Nanobody substitutions against a RusA family endodeoxyribonuclease

The starting design was a nanobody modelled with all three CDR loops against a RusA family crossover junction endodeoxyribonuclease from Megamonas funiformis. All structures and binding effects here were computational predictions, not experimental measurements.

Target sequence: MKEPITPTKEMLDRELQLILPIGKSVNHCYITTRNGIKILNKEAKQWFKTVEQIIKQEVLIQGWTKTELTKIVAEAKVYWKDYRTRDTNNLDKNLCDALEGIVLDNDCYLLIRWIDWEVDKNNPRIELKIRVFNPKKDKWIFLTEPLAGRYFSVNIENVAERKKKEG

Starting nanobody, numbered sequentially rather than by an antibody scheme: EVQLVESGGGTVQPGGSLRLSCEVSGTNFLIIGMGWDRQAPGKQRELVATISNTGRIKYADSVKGRFAISRDKDKNTVYLEMNNLKPEDTAVYYCDVRSYDYDINGLVNSWGQGTQVTVSS

Backbone model:
Amino acid sequence: MKEPITPTKEMLDRELQLILPIGKSVNHCYITTRNGIKILNKEAKQWFKTVEQIIKQEVLIQGWTKTELTKIVAEAKVYWKDYRTRDTNNLDKNLCDALEGIVLDNDCYLLIRWIDWEVDKNNPRIELKIRVFNPKKDKWIFLTEPLAGRYFSVNIENVAERKKKEG
Amino acid sequence: EVQLVESGGGTVQPGGSLRLSCEVSGTNFLIIGMGWDRQAPGKQRELVATISNTGRIKYADSVKGRFAISRDKDKNTVYLEMNNLKPEDTAVYYCDVRSYDYDINGLVNSWGQGTQVTVSS
């Protein structure tokens, strides 16, 4: 995996919006040949064909240029057809495969974030908002000082003030 | 399976206006795109306007600037506002819907019965 580039201001301002049909989970997309090799079943092939057509049309219409060596965030919301128990993580591989080569160069740079789910029996779908990863908006904060004060008899005010003076 | 309900056709004088509607209903599908075709007597069916499911619009050159396609984001309804109508706009207008049908796992093209639009003095 090559080091990602630093995005330009123009890259950070772009967004691609997609509405895709829900595909089957990865566990239900393949059949096993007598040699033990997994290949796509007919329904999965049709889904990929449809989704490829949609994505290719939308990138042209919306002016999206395929990215190279660039981290991409895909914020996703699924509308299931019913309340049966489902796991959105089972859709990730198929979404990555469908976007690769059209939206971005390699799915190793793709970050899918499942934001929410709902039920819409009439129009089951996946809504995607695709953008370049933004270091200012997507800042990761892992450790916080106040957590230690909440679980122990420690005066958190004293700890925080000492750190400000030293830093 | 999707079902279409068309309305709004009629007869108008040149320079007049009409608004066509097409409501799409059903369960277990996803609309890929919606639009309008037309067919005049003795001519081939032609695309008039389309709108994608993300709201992107395309028009035939012959209607650009006079016709406006739109959709209601709260309903699966597509509209065609037709302004400054000319005799050459006389045709049967068809609602044209492309959808993914989850019951067959495939694309389906659906058309309405058509609505006559006549522009004459």
């Amino acid at each position: 995996m090559k080091e990602p580039i630093t995005p330009t201001k123009e890259m950070l301002d772009r967004e691609l919006q997609l509405i895709l049909p829900i595909g089957k989970s990865v566990n239900h997309c393949y059949i096993t040949t007598r040699n033990g090799i997994k290949i796509l079943n007919k329904e999965a092939k049709q889904w990929f064909k449809t989704v490829e057509q949609i994505i290719k049309q939308e990138v042209l219409i919306q002016g999206w240029t395929k990215t190279e060596l660039t981290k991409i965030v895909a914020e996703a919301k699924v509308y299931w057809k019913d309340y049966r128990t489902r796991d959105t993580n089972n859709l990730d591989k198929n979404l990555c495969d469908a976007l690769e080569g059209i939206v971005l160069d390699n799915d190793c740079y793709l970050l899918i974030r499942w934001i929410d789910w709902e039920v819409d029996k009439n129009n089951p779908r996946i809504e995607l908002k695709i953008r370049v990863f933004n270091p200012k908006k997507d800042k990761w904060i892992f450790l916080t000082e106040p957590l230690a004060g909440r679980y122990f008899s420690v005066n958190i005010e004293n700890v925080a003030e000492r750190k400000k003076k030293e830093g | 399976e999707v079902q279409l309900v068309e309305s709004g056709g009629g007869t108008v004088q040149p320079g007049g206006s009409l608004r066509l509607s097409c409501e799409v209903s059903g369960t277990n599908f996803l609309i890929i795109g919606m639009g309008w075709d037309r067919q005049a007597p003795g001519k081939q069916r032609e695309l008039v306007a389309t709108i994608s499911n993300t709201g992107r619009i395309k028009y035939a050159d012959s209607v650009k600037g006079r016709f406006a396609i739109s959709r209601d984001k709260d309903k699966n309804t597509v509209y065609l506002e037709m302004n400054n109508l000319k005799p050459e706009d006389t045709a049967v207008y068809y609602c044209d819907v492309r959808s993914y049908d989850y019951d067959i796992n495939g694309l389906v093209n659906s058309w309405g019965q058509g609505t006559q639009v006549t522009v004459s003095s």

CDR1 lay across the target's I19 to P21 strand and N123 loop. CDR2 reached helix residues E58, I61 and Q62, while CDR3 spanned the target's P21, P124, E43 and T50. Every substitution below was in the nanobody, and each mutant was compared with the parent sequence, meaning the best design up to then.

The first mutant was L30Q+N105K. L30 had packed against the target's I19, L20, P21 and R125, and N105 had hydrogen bonded to its E43. The pair scored far below the parent sequence, with no reliable binding pose. A polar glutamine may have suited that largely hydrophobic patch poorly, but the lysine could also have been responsible.

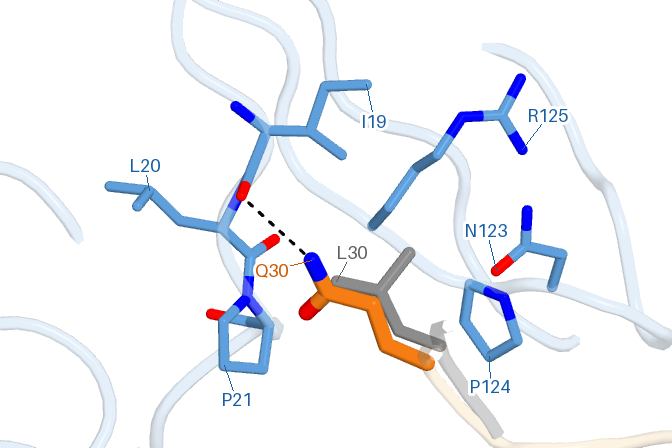
L30Q near target I19, L20, P21 and R125, with the old side chain gray, the new one orange and target residues blue. Here and below, any dashes link polar atoms that lie close in one sampled model; the text goes by what most predictions agree on, which may be fewer bonds.

T54E replaced a threonine that touched the target's I19 and hydrogen bonded to its E58. It scored below the parent sequence. The glutamate sat close to E58 without that bond, so repulsion between like charges was the likely cause.

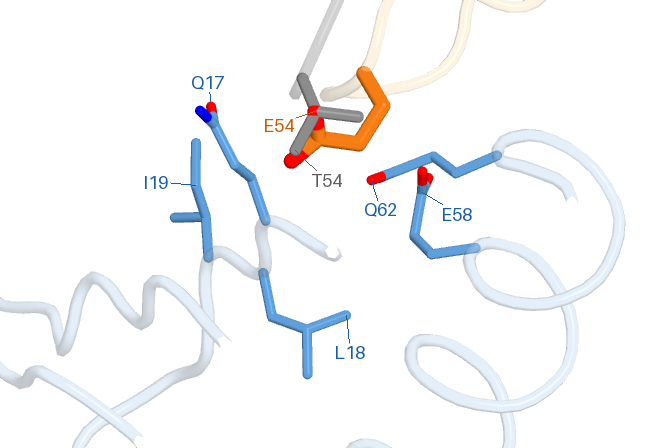
T54E beside target I19 and E58.

In R56A+I57K, the arginine had rested on the target's I61 and Q62, while the isoleucine had no consistent partner. This mutant scored above the parent sequence and replaced it. A56 still reached I61, and K57 made no lasting contact. A compact side chain may have fitted better at 56, although the two effects were not separated.

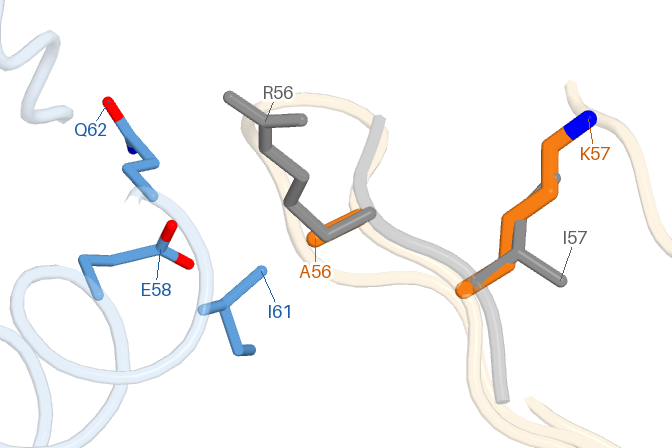
R56A+I57K with target E58, I61 and Q62.

Y102F removed the hydroxyl from a tyrosine that packed against the target's P21, I22 and P124 and hydrogen bonded to the backbone of the latter two. The result fell far below the parent sequence. The nanobody shifted, F102 landed on the target's E52 and Q53, and CDR1 lost contacts with its K121 and N122. The tyrosine's bonds had probably helped hold this pose.

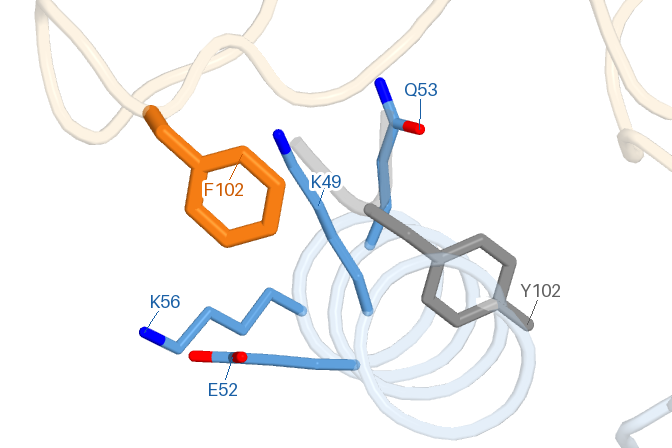
Y102F near target E52 and Q53, with the old binder overlaid on the new pose.

L30M+Y102F changed that same tyrosine along with the leucine lying on the target's I19 to P21 strand. Together they scored above the parent sequence, and both were carried forward. M30 contacted the target's I19, P21 and N123, and F102 its P21, N123 and P124. The nanobody also gained hydrogen bonds from R98 to target Q57 and from N105 to the target's K24 backbone, while losing some others. Since Y102F alone had fared badly, methionine made the difference in this background, perhaps because its flexible chain let both residues settle around P21.

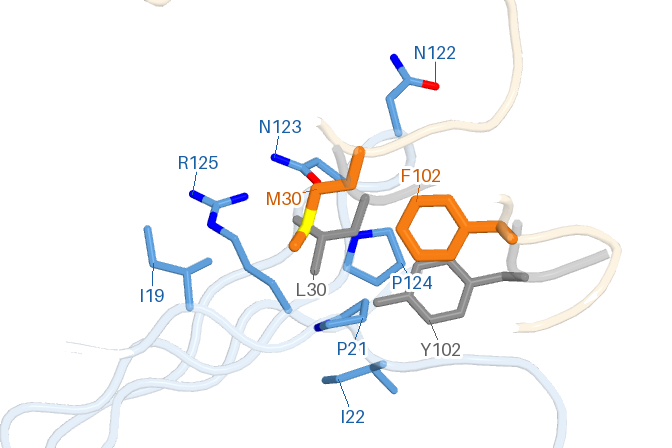
L30M+Y102F around target I19, P21, N123 and P124.

S52T added a methyl group to a serine that hydrogen bonded to the target's E58. It scored about level with the parent sequence and was not kept. T52 preserved the bond and added packing on E58, possibly offset by contacts lost at nanobody M30, R98 and F102.

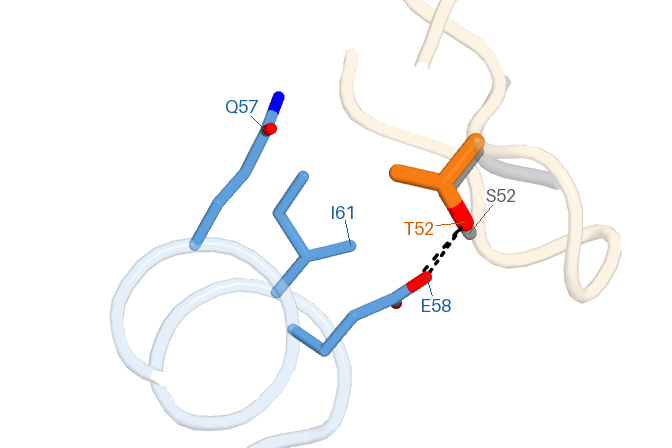
S52T with target Q57, E58 and I61.

A56G stripped away the methyl group resting on the target's I61. That put the mutant far below the parent sequence. Glycine hardly reached I61, and nanobody F102 and N105 lost contacts too. Lost hydrophobic packing and a looser CDR2 backbone were both plausible reasons.

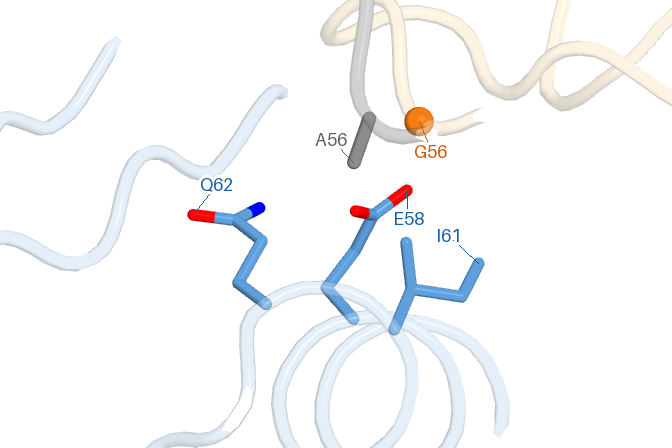
A56G beside target E58, I61 and Q62.

T50F changed the nanobody's own T50, which had no regular contact with the target. Scoring above the parent sequence, it became the new one. The ring packed against the target's Q57 and I61, apparently bridging a gap to the helix that threonine was too short to cross.

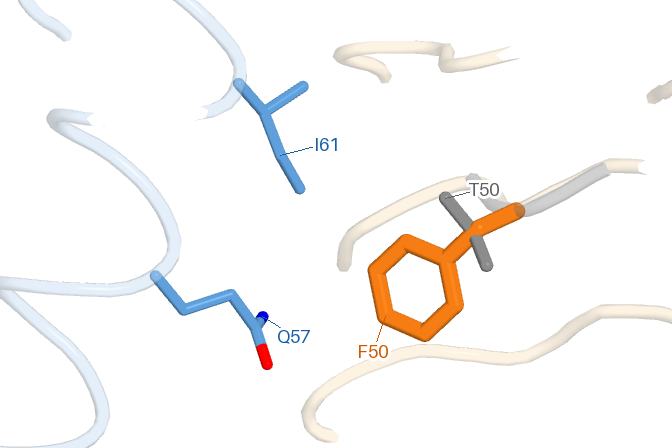
T50F facing target Q57 and I61.

S52D put an acid in place of the serine bonded to the target's E58. It came out far below the parent sequence, and no dependable pose emerged. Serine and threonine could both donate a hydrogen bond to E58, whereas aspartate would be expected to repel it.

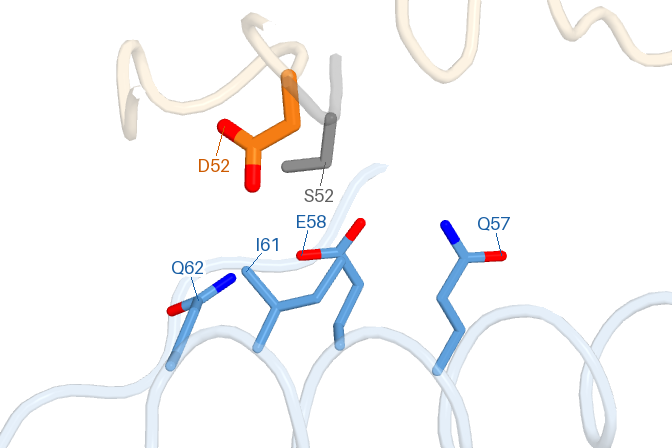
S52D near target Q57, E58, I61 and Q62.

K57I+F102Y restored two starting residues. K57 had only grazed the target's I61, and F102 had packed on its P21, N123 and P124. The mutant scored far below the parent sequence. I57 remained marginal and Y102 regained its bonds to the target backbone, but nanobody N105 lost contacts with target K24 and Q46, and T54 lost packing on target E58. Recovering hydrogen bonds at one site may have cost the fit elsewhere, though neither substitution was tested alone here.

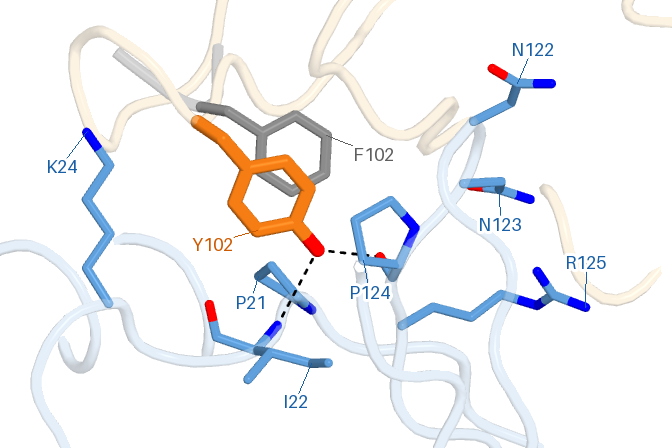
F102Y with target P21, I22, N123 and P124.

R98E+G106I altered an arginine hydrogen bonded to the target's Q57 and a glycine that skimmed its Q46 and T50. Scoring neither clearly above nor below, it left the parent sequence in place. E98 also bonded to Q57, whose neutral amide can partner either charge. I106 packed on Q46, while nanobody D103 lost its backbone bond to target K24.

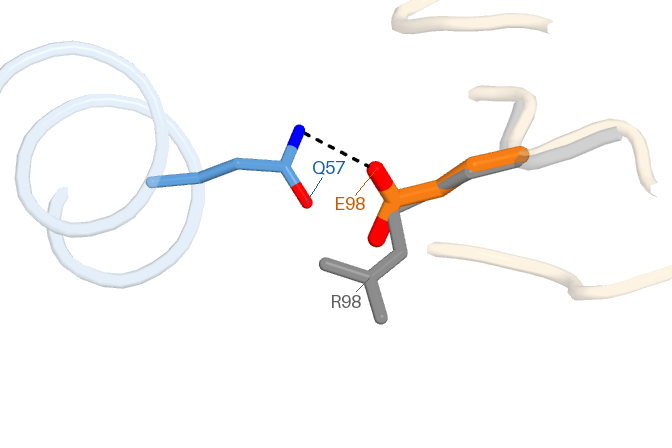
R98E beside target Q57.

Y100D+F102V replaced two aromatic residues that shared the target's P21, with Y100 also covering its T50 and F102 its N123 and P124. This pair landed far below the parent sequence. D100 scarcely met its former partners, V102 only brushed target Q46, and both CDR3 bonds to target K24 disappeared. The smaller side chains probably could not cover the proline-rich surface.

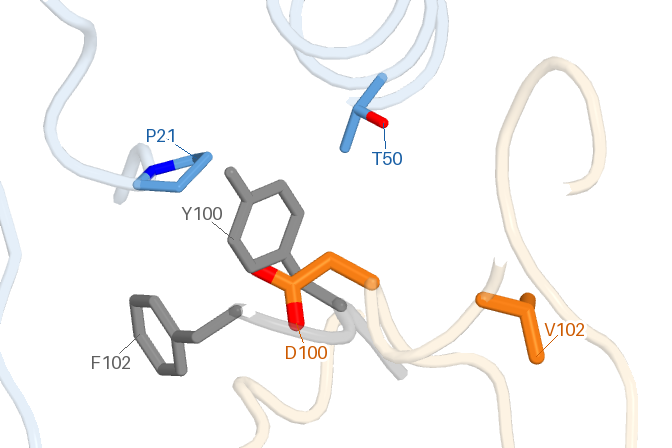
Y100D+F102V near target P21 and T50, with the old binder overlaid on the new pose.

S52Y+A56R enlarged the serine bonded to the target's E58 and the alanine now touching its I61 and Q62. It scored far below the parent sequence. R56 reached I61, but Y52 made no bond to E58, and nanobody F50 and I32 lost their packing on the helix. Crowding by either substitution or both seemed likely.

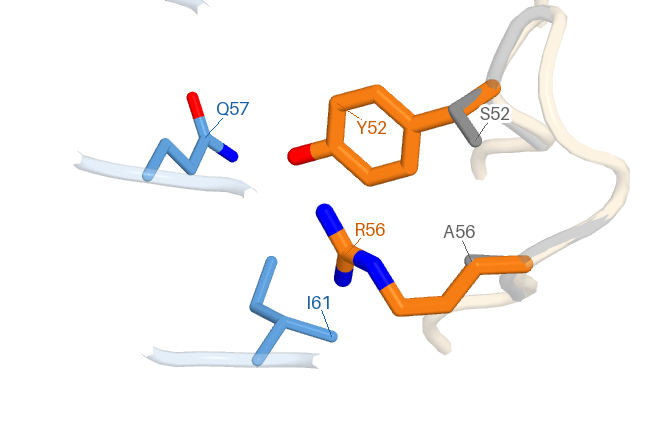
S52Y+A56R near target Q57 and I61, with the old binder overlaid on the new pose.

In T54I+F102Y, the threonine had packed along the target's Q17 to I19 and hydrogen bonded to its E58 and Q62, while the phenylalanine lay on its P21, N123 and P124. The combination finished far below the parent sequence. I54 kept the strand packing but, lacking a hydroxyl, made neither bond. Y102 again bonded to the target backbone, and CDR3 lost bonds to target Q57 and K24. Either substitution could have contributed.

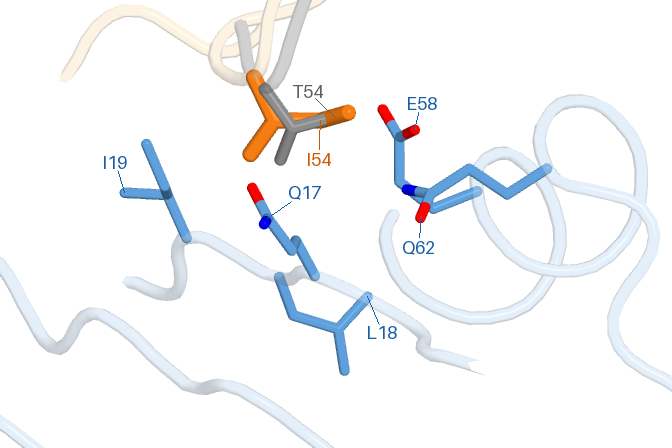
T54I with target Q17, L18, I19, E58 and Q62.

M30I+A56L changed the methionine on the target's I19, P21 and R125 and the alanine on its I61 and Q62. Its score was far below that of the parent sequence. No trustworthy pose was obtained, so contacts offered no explanation, although branching at 30 or bulk at 56 might have interfered.

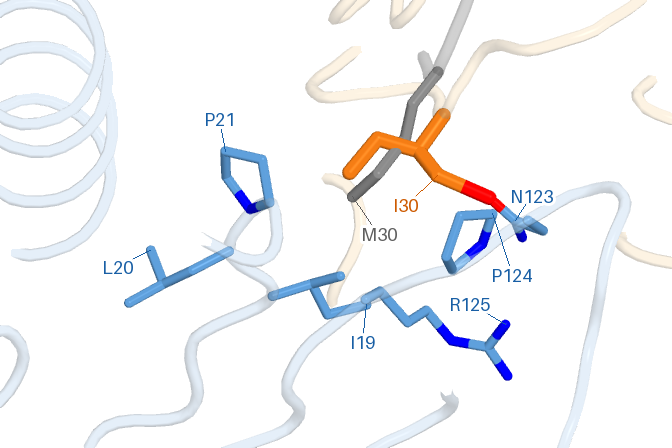
M30I near target I19, P21 and R125.

The best design overall was therefore L30M+T50F+R56A+I57K+Y102F, which scored far above the start and had a confidently predicted interface.

Final nanobody: EVQLVESGGGTVQPGGSLRLSCEVSGTNFMIIGMGWDRQAPGKQRELVAFISNTGAKKYADSVKGRFAISRDKDKNTVYLEMNNLKPEDTAVYYCDVRSYDFDINGLVNSWGQGTQVTVSS

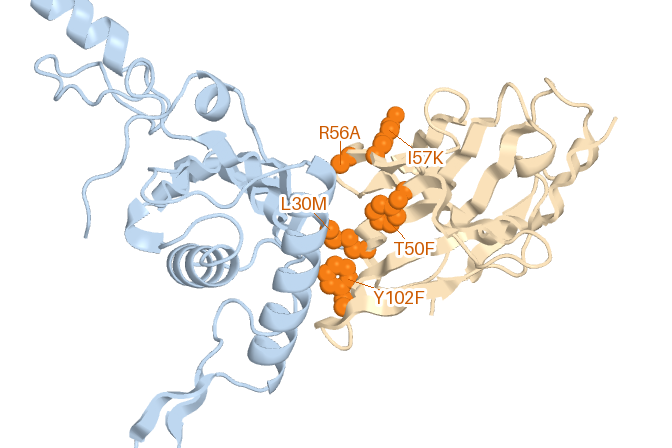
The final complex, with the target pale blue, the nanobody pale orange and side chains differing from the start as orange spheres.

For this target, the predictions favored hydrophobic cover around its P21, supplied by nanobody M30, Y100 and F102, with phenylalanine at 102 favored only alongside methionine at 30. Along the target's helix, they favored an aromatic ring at nanobody position 50 against Q57 and I61, alanine at 56, and small hydroxyl side chains at 52 and 54 to bond with target E58. Nanobody I32 and L107 added packing on target I54, and N105 tied CDR3 to the target's K24 and E43 backbone. The clearest things to avoid were acids beside target E58 and glycine at nanobody position 56. On the weaker evidence of paired substitutions, the predictions also disfavored large residues at 52 and 56, and small replacements for the CDR3 aromatics.